# Mutating a nanobody against an inhibitor I9 domain

The target was an inhibitor I9 domain-containing protein from Leotiomycetes.

Target sequence: MPEFIVAVKSGLSEEEYSKAQTHAKEKGGRIVSAFDRTGIMPGFVVDFPADSVSTLESGPHVESVEPNGEMRKQ

Starting nanobody (both chains numbered sequentially): QVQLVESGGGLVQPGGSLRLSCAASGFMLGMIAYSWVRQAPGEGFEWVSSITRGGRIRDGDSAKGRFTTSRDDAKNTLYLQMSNLQPEDTGVYYCATLTLLPDGSHTESWGQGTQVTVSS

Here is the predicted structure of the unmutated complex.
């Protein structure tokens, strides 16, 4: 299952930040890594079906979704 | 790991311009974003802007309308073009990267910073 990098809005509360991740999990994703809410790029990496990227894009507080592509080694 | 070196800082008068550079070297696989962050004297860190590996730029409030973030992938260099600088922009400007490691964890790498001073 491919990985996607999900960037979320800065300035979110912990609760809002968690909602973005929970939405991805409830839609069948697996969180690979979650970045610091107050760090240099708030967001997370999630394993998710490639044909369902629009579901990630529509998640709460999501600003962008990009494939991790060839950046990850097997 | 990634090593980052900022340059291009200096003393400018209000209204002036500077272009900061951040040269990245070392192991670049897994890097997913660059950011510019600044720290004014006696203040905490303020996020300025980010550019993802895919090229999407996100600007903080302080950057909108005045600063332009860009990247030259052939040179592994991030730029911050700053214009109409004001005394409030004084501070140390850092480049940082976010890297996804093979074990699923992540790490940040930061440069040493370059001083920008805006004063008459």
């Amino acid at each position: 299952m491919p990985e996607f990098i999900v960037a979320v809005k800065s300035g979110l509360s912990e609760e809002e930040y968690s909602k973005a991740q929970t939405h991805a999990k409830e839609k069948g994703g697996r969180i690979v890594s979650a970045f610091d809410r107050t760090g240099i790029m708030p967001g997370f990496v999630v394993d998710f079906p490639a044909d369902s990227v629009s579901t990630l894009e529509s998640g709460p507080h999501v600003e962008s979704v990009e494939p991790n592509g060839e950046m990850r080694k097997q | 790991q990634v090593q980052l070196v900022e340059s291009g800082g200096g003393l400018v008068q209000p209204g002036g311009s500077l272009r900061l550079s951040c040269a990245a070297s070392g192991f670049m696989l897994g890097m997913i974003a660059y950011s510019w962050v600044r720290q004014a004297p006696g203040e905490g860190f303020e996020w300025v802007s980010s550019i993802t590996r895919g090229g999407r730029i996100r600007d903080g409030d302080s950057a909108k309308g005045r600063f332009t973030t860009s990247r030259d992938d052939a040179k592994n260099t991030l730029y911050l073009q700053m214009s109409n600088l004001q005394p409030e922009d004084t501070g140390v400007y850092y480049c940082a990267t976010l890297t996804l490691l093979p074990d699923g964890s992540h790490t940040e790498s930061w440069g040493q910073g370059t001083q920008v001073t805006v004063s008459s």

All structures and changes in binding described here were predicted, not measured.

## Mutant 1

The nanobody received alanine in place of both Leu100 and Leu101, and tyrosine in place of Asp103, all in CDR3. Only Leu100 had a steady partner, target Val45. The mutant ranked worse, with no reliable placement on the target. Shortening Leu100 may have removed useful hydrophobic contact.

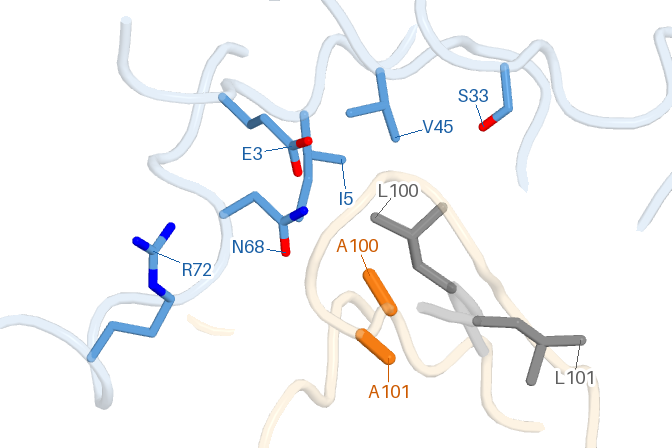
Alanines at 100 and 101 near target Ile5 and Val45, with old side chains gray, new ones orange and target residues blue. The close-ups each come from a single predicted structure, whose polar contacts are dashed; some don't hold up in repeat predictions, and the text doesn't count them.

## Mutant 2

Next came isoleucine in place of Leu101 and histidine in place of Glu108, which lay against target Ile40 and near the like-charged Asp36. Predicted binding diminished, and the pose became uncertain. Any relief of charge repulsion was apparently not enough.

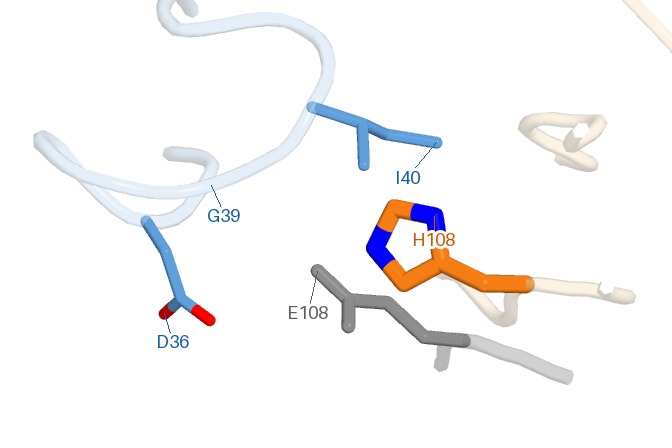
Histidine in place of Glu108, near target Asp36, Gly39 and Ile40.

## Mutant 3

This mutant had valine in place of Arg53, tryptophan in place of Leu98 and glutamine in place of Asp103. Arg53 had touched target Met71, while Leu98 nestled among target Phe35, Ile40 and Met41. It ranked worse and gave no dependable pose. Tryptophan may have been too bulky for that hydrophobic cluster.

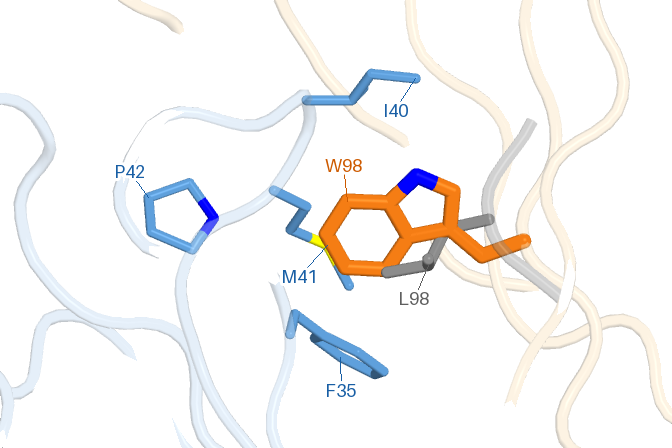
Tryptophan in place of Leu98, beside target Phe35, Ile40 and Met41.

## Mutant 4

Arginine went in place of Gly30, which grazed target Met71, and glutamine in place of the cluster-facing Leu98. The modelled interaction got weaker, with no trustworthy arrangement. A polar amide probably suited those greasy neighbours poorly, although the arginine could have contributed.

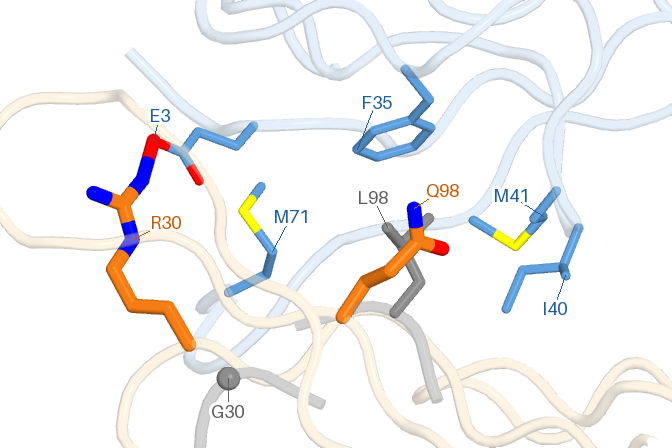
Gln98 and Arg30, with target Phe35, Ile40, Met41 and Met71.

## Mutant 5

The mutations were isoleucine in place of Ala33, arginine in place of Gly54 and methionine in place of Arg58. Ala33 had touched target Met41, and Gly54 skimmed Glu66. Arg58 had contacted target Ala7, hydrogen-bonded to the Val8 backbone and formed a salt bridge with Glu63.

Predicted binding was about unchanged, so the baseline stayed. Ile33 still met target Met41, and Arg54 reached Glu66 and Pro67 and paired with Glu70. Met58 retained only target Ala7, and nanobody Ser35 stopped leaning on Ile40. Gains and losses may have cancelled.

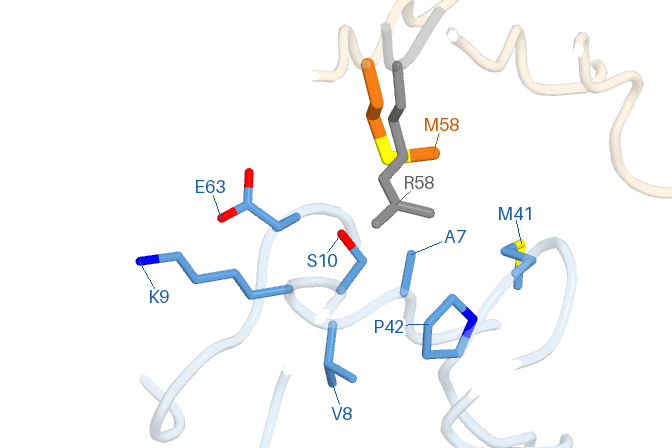
Methionine in place of Arg58, near target Ala7, Val8 and Glu63.

## Mutant 6

Here leucine stood in place of Met31, arginine in place of Ser35 and aspartate in place of Gly54. Met31 had no steady partner, but Ser35 touched target Ile40 and hydrogen-bonded to its backbone. The mutant was predicted to bind worse and could not be placed reliably. Arg35 may have been too large, and Asp54 may have repelled target Glu66.

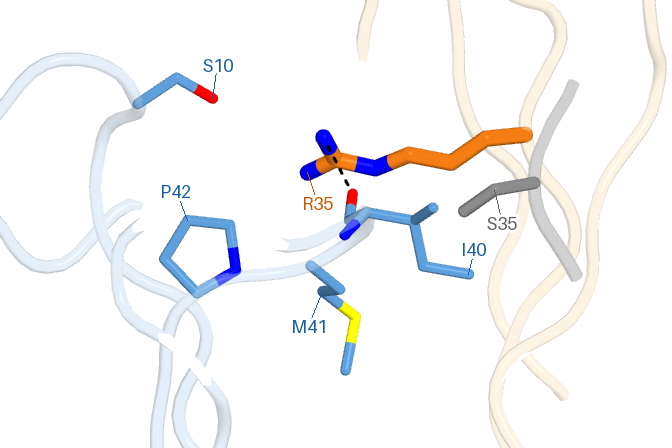
Arginine in place of Ser35, near target Ile40 and Met41.

## Mutant 7

Arginine in place of Gly54 returned, with phenylalanine in place of Arg58 and asparagine in place of His106. The histidine had hydrogen-bonded to target Ser33 and rested on Phe35. Together these were predicted to boost binding, and the mutant became the baseline.

Arg54 lay against target Glu66 and Pro67. Phe58 gave up arginine's polar bonds but covered target Ala7, Glu63 and Ser64. Asn106 kept histidine's contacts and added a hydrogen bond to the target's Ala34 backbone. The flat ring and the amide both plausibly helped, but neither was tested alone.

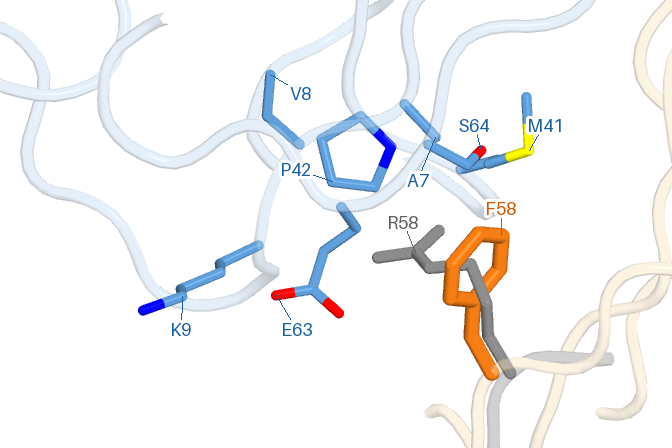
Phenylalanine in place of Arg58, beside target Ala7, Glu63 and Ser64.

## Mutant 8

Leucine in place of Gly30 was paired with tyrosine in place of Leu101. Neither old residue consistently touched the target. The pair ranked better and was carried forward. The contacts did not explain why: neither new residue engaged the target, and nanobody Ser35 lost its hydrogen bond to Ile40.

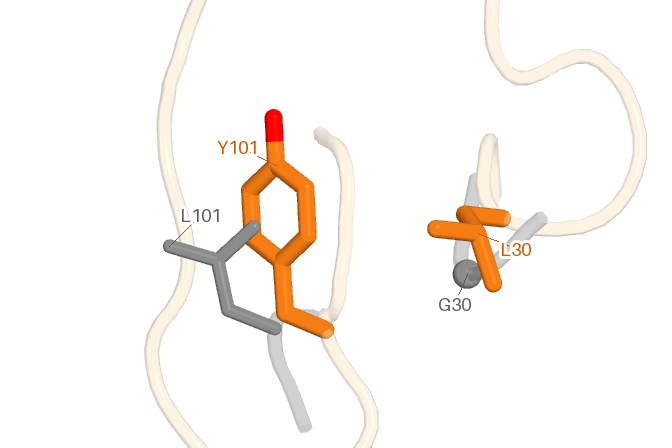
Leu30 and Tyr101, with no target residue close enough to draw.

## Mutant 9

This one carried alanine in place of Ile32, asparagine in place of Phe58 and aspartate in place of Gly104. The old residues had respectively touched target Ile5 and Phe35, touched Glu63, and made a backbone hydrogen bond to Ser33.

It was predicted to bind far more weakly. Ala32 and Asn58 only brushed the target. Asp104 kept the backbone bond and met target Val32, but sat near the acidic Glu3. Nanobody Asn106 lost its hydrogen bonds, though Ser35 regained its own. Reduced packing and charge repulsion were likely costs.

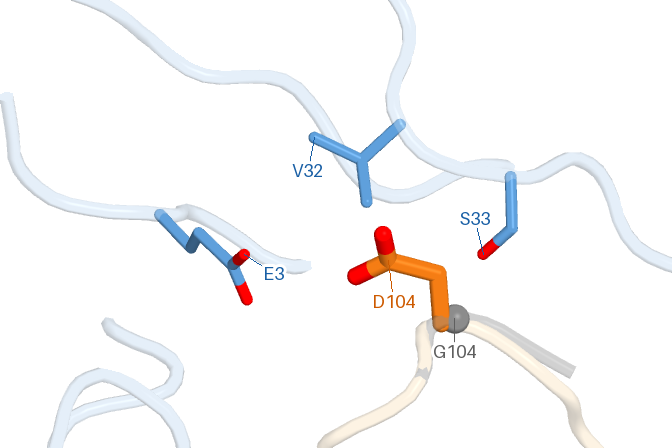
Aspartate in place of Gly104, near target Glu3, Val32 and Ser33.

## Mutant 10

Tyrosine went in place of Phe58, next to target Glu63, and aspartate in place of Asn106, which bonded to target Ser33 and Ala34. The modelled interaction weakened. Tyr58 added a hydrogen bond to target Ser64, but Asp106 kept only the Phe35 contact, and nanobody Arg53 lost a bond to Asn68. Unlike asparagine, aspartate's charged side chain cannot donate hydrogen bonds, which may have mattered.

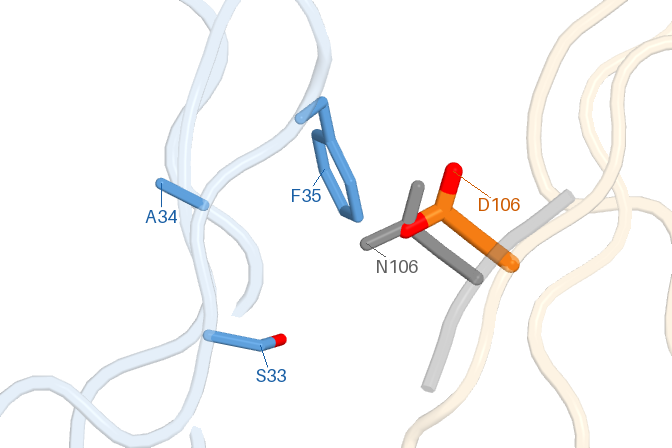
Aspartate in place of Asn106, beside target Ser33, Ala34 and Phe35.

## Mutant 11

CDR2 received arginine in place of Ser50 and proline in place of Arg56, which had hydrogen-bonded to the target backbone at Ile40 and Glu63 respectively. The result ranked worse. Arg50 kept its bond and gained target Ser10, Met41 and a Glu63 salt bridge, but the pose shifted. Pro56 made no lasting contact, and nanobody Thr52 lost target Glu66. The new contacts seemingly came at the expense of the existing fit.

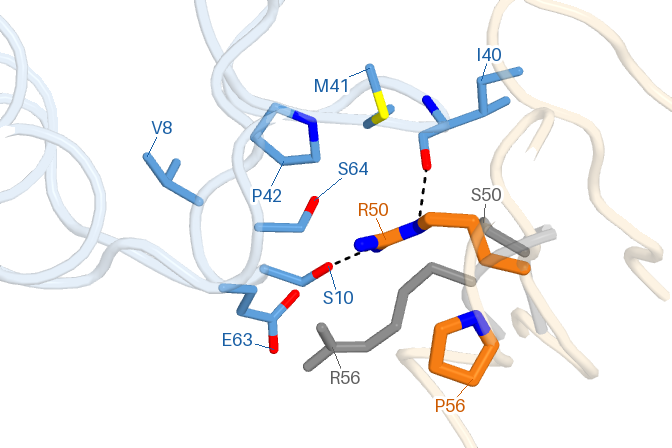
Arg50 and Pro56, with target Ser10, Ile40, Met41 and Glu63.

## Mutant 12

Alanine went in place of both Thr52 and Arg53, and tyrosine in place of Arg56. These had hydrogen-bonded to target Glu66, Asn68 and the Glu63 backbone respectively. Predicted binding diminished. The alanines made only glancing contact, and Tyr56 rested on target Ser64, probably a poor trade for those bonds.

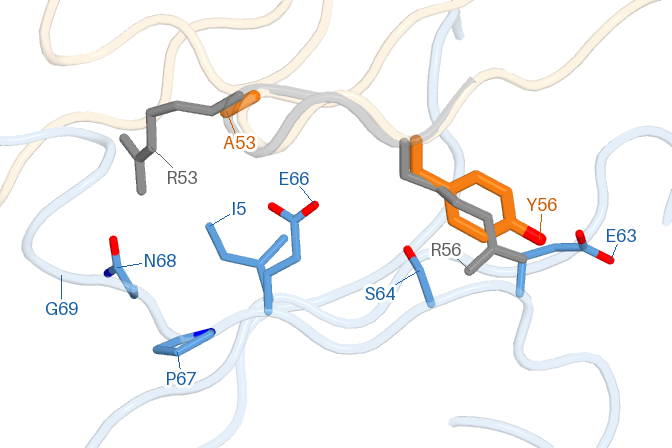
Ala53 and Tyr56, near target Glu63, Ser64, Glu66 and Asn68.

## Mutant 13

The mutations were proline in place of Thr52, tyrosine in place of Phe58 and threonine in place of Ala96, whose target partners had been Glu66, Glu63 and Ile40 respectively. This ranked far worse. Thr96 still met target Ile40, but Pro52 disengaged and Tyr58 scarcely reached Glu63. Proline lacks threonine's hydroxyl and may also have distorted CDR2.

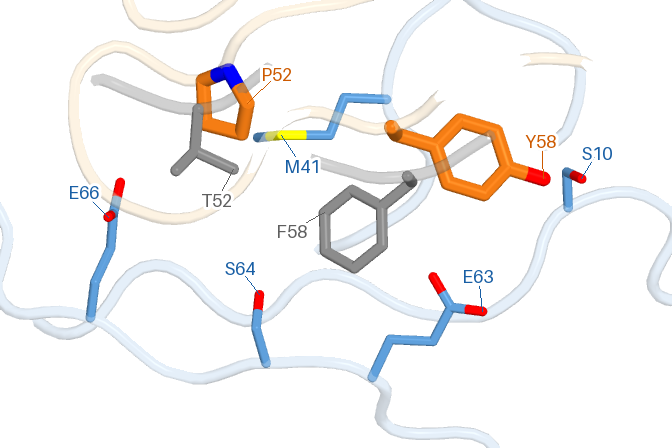
Tyr58 and Pro52, near target Glu63, Ser64 and Glu66.

## Mutant 14

Serine in place of Arg56 joined alanine in place of Leu98 and aspartate in place of Asn106. The old residues had engaged the target's Glu63 backbone, its hydrophobic cluster, and Ser33 through Phe35. Binding was predicted to be far worse, with no credible pose. Alanine probably left the cluster underfilled, compounding any loss of hydrogen bonds.

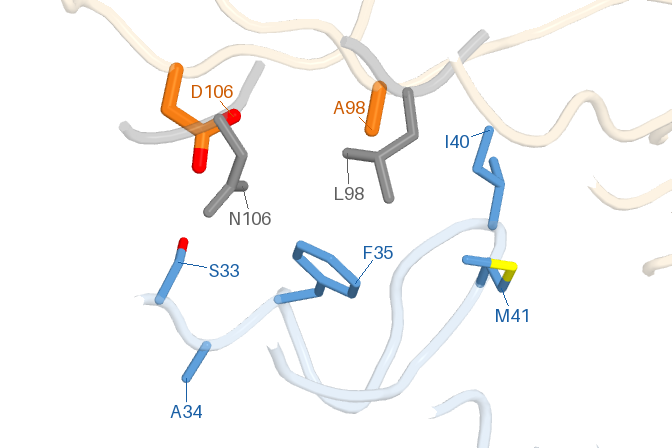
Asp106 and Ala98 laid onto the baseline's pose, near target Ser33, Phe35, Ile40 and Met41.

## Mutant 15

This mutant had lysine in place of Arg53, tryptophan in place of Leu100 and phenylalanine in place of Glu108. Arg53 had bonded to target Asn68, Leu100 touched Val45, and Glu108 contacted Gly39 and bonded to the Ile40 backbone. The modelled interaction got much weaker, and the placement was unreliable. The rings may have crowded the interface, and phenylalanine could not replace glutamate's hydrogen bond.

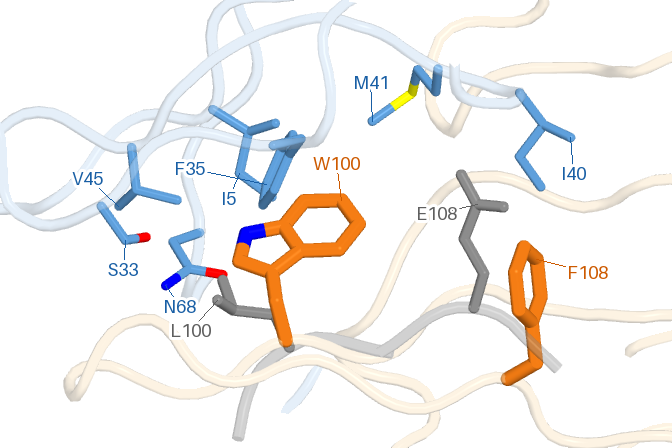
Trp100 and Phe108, with target Ile5, Phe35, Ile40 and Val45.

## Mutant 16

Serine went in place of Leu29, valine in place of Ile57 and leucine in place of Thr99, none of which had a steady target partner. The mutant was predicted to bind more tightly and became the baseline. Ser29 touched target Glu70, while Val57 and Leu99 stayed clear. Nanobody Ser35 regained its bond to Ile40, and Arg53 lost its bond to Asn68. The loops may have settled differently, but the contacts offered only a partial explanation.

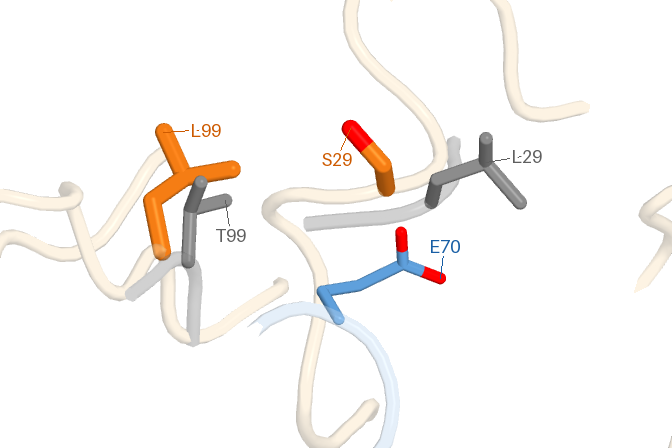
Ser29 and Leu99, with target Glu70.

## Mutant 17

Methionine in place of Ser35 came with lysine in place of Arg53 and serine in place of Gly104. Ser35 and Gly104 had bonded to target Ile40 and Ser33, while Arg53 only skirted Glu66 and Asn68 through Glu70. It ranked far worse, without a dependable pose. As with arginine earlier, a long side chain at 35 may not have fitted, though the other mutations could share responsibility.

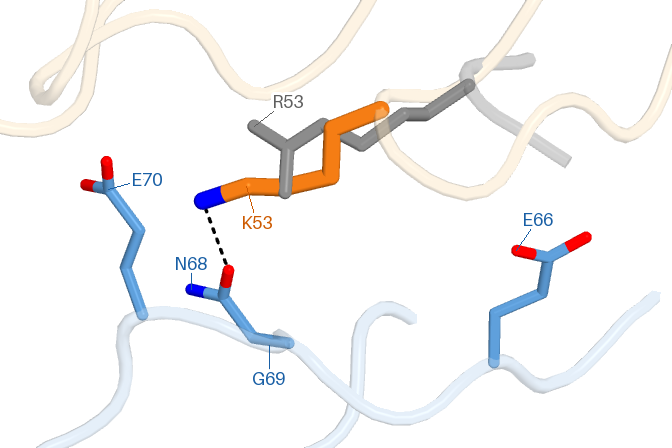
Lysine in place of Arg53, near target Glu66, Asn68, Gly69 and Glu70.

## What the predictions favored

Mutant 16 was the best design, combining the mutations of mutants 7, 8 and 16. It ranked far better than the start and had a confidently modelled interface.

Final sequence: QVQLVESGGGLVQPGGSLRLSCAASGFMSLMIAYSWVRQAPGEGFEWVSSITRRGRVFDGDSAKGRFTTSRDDAKNTLYLQMSNLQPEDTGVYYCATLLLYPDGSNTESWGQGTQVTVSS

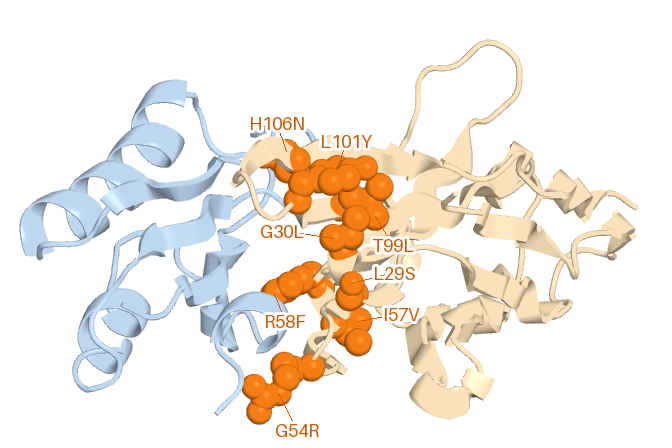
The final complex, with the target pale blue, the nanobody pale orange and mutated side chains as orange spheres.

Mutations always came in groups, so individual preferences remain inferences. The predictions favored medium-sized aliphatic side chains on the target's hydrophobic patch: nanobody Leu98 against Phe35, Ile40 and Met41, Ile32 against Ile5 and Phe35, and Leu100 against Val45. Small residues at nanobody positions 33 and 96 completed this packing.

Around the patch, they favored hydrogen bonding from nanobody Ser35, Ser50 and Glu108 to the target's Ile40 backbone, from Gly104 to Ser33, and from Asn106 to Ser33 and Ala34. Along the target's acidic stretch, nanobody Thr52 and Arg54 engaged Glu66, Arg56 paired with Glu63, and Phe58 covered Ala7, Glu63 and Ser64.

Changes the predictions disfavored, always in combination, included replacing nanobody Leu98, Leu100, Thr52, Arg53, Arg56 or Glu108, putting long side chains at 35 or 50, and putting aspartate at 54, 104 or 106.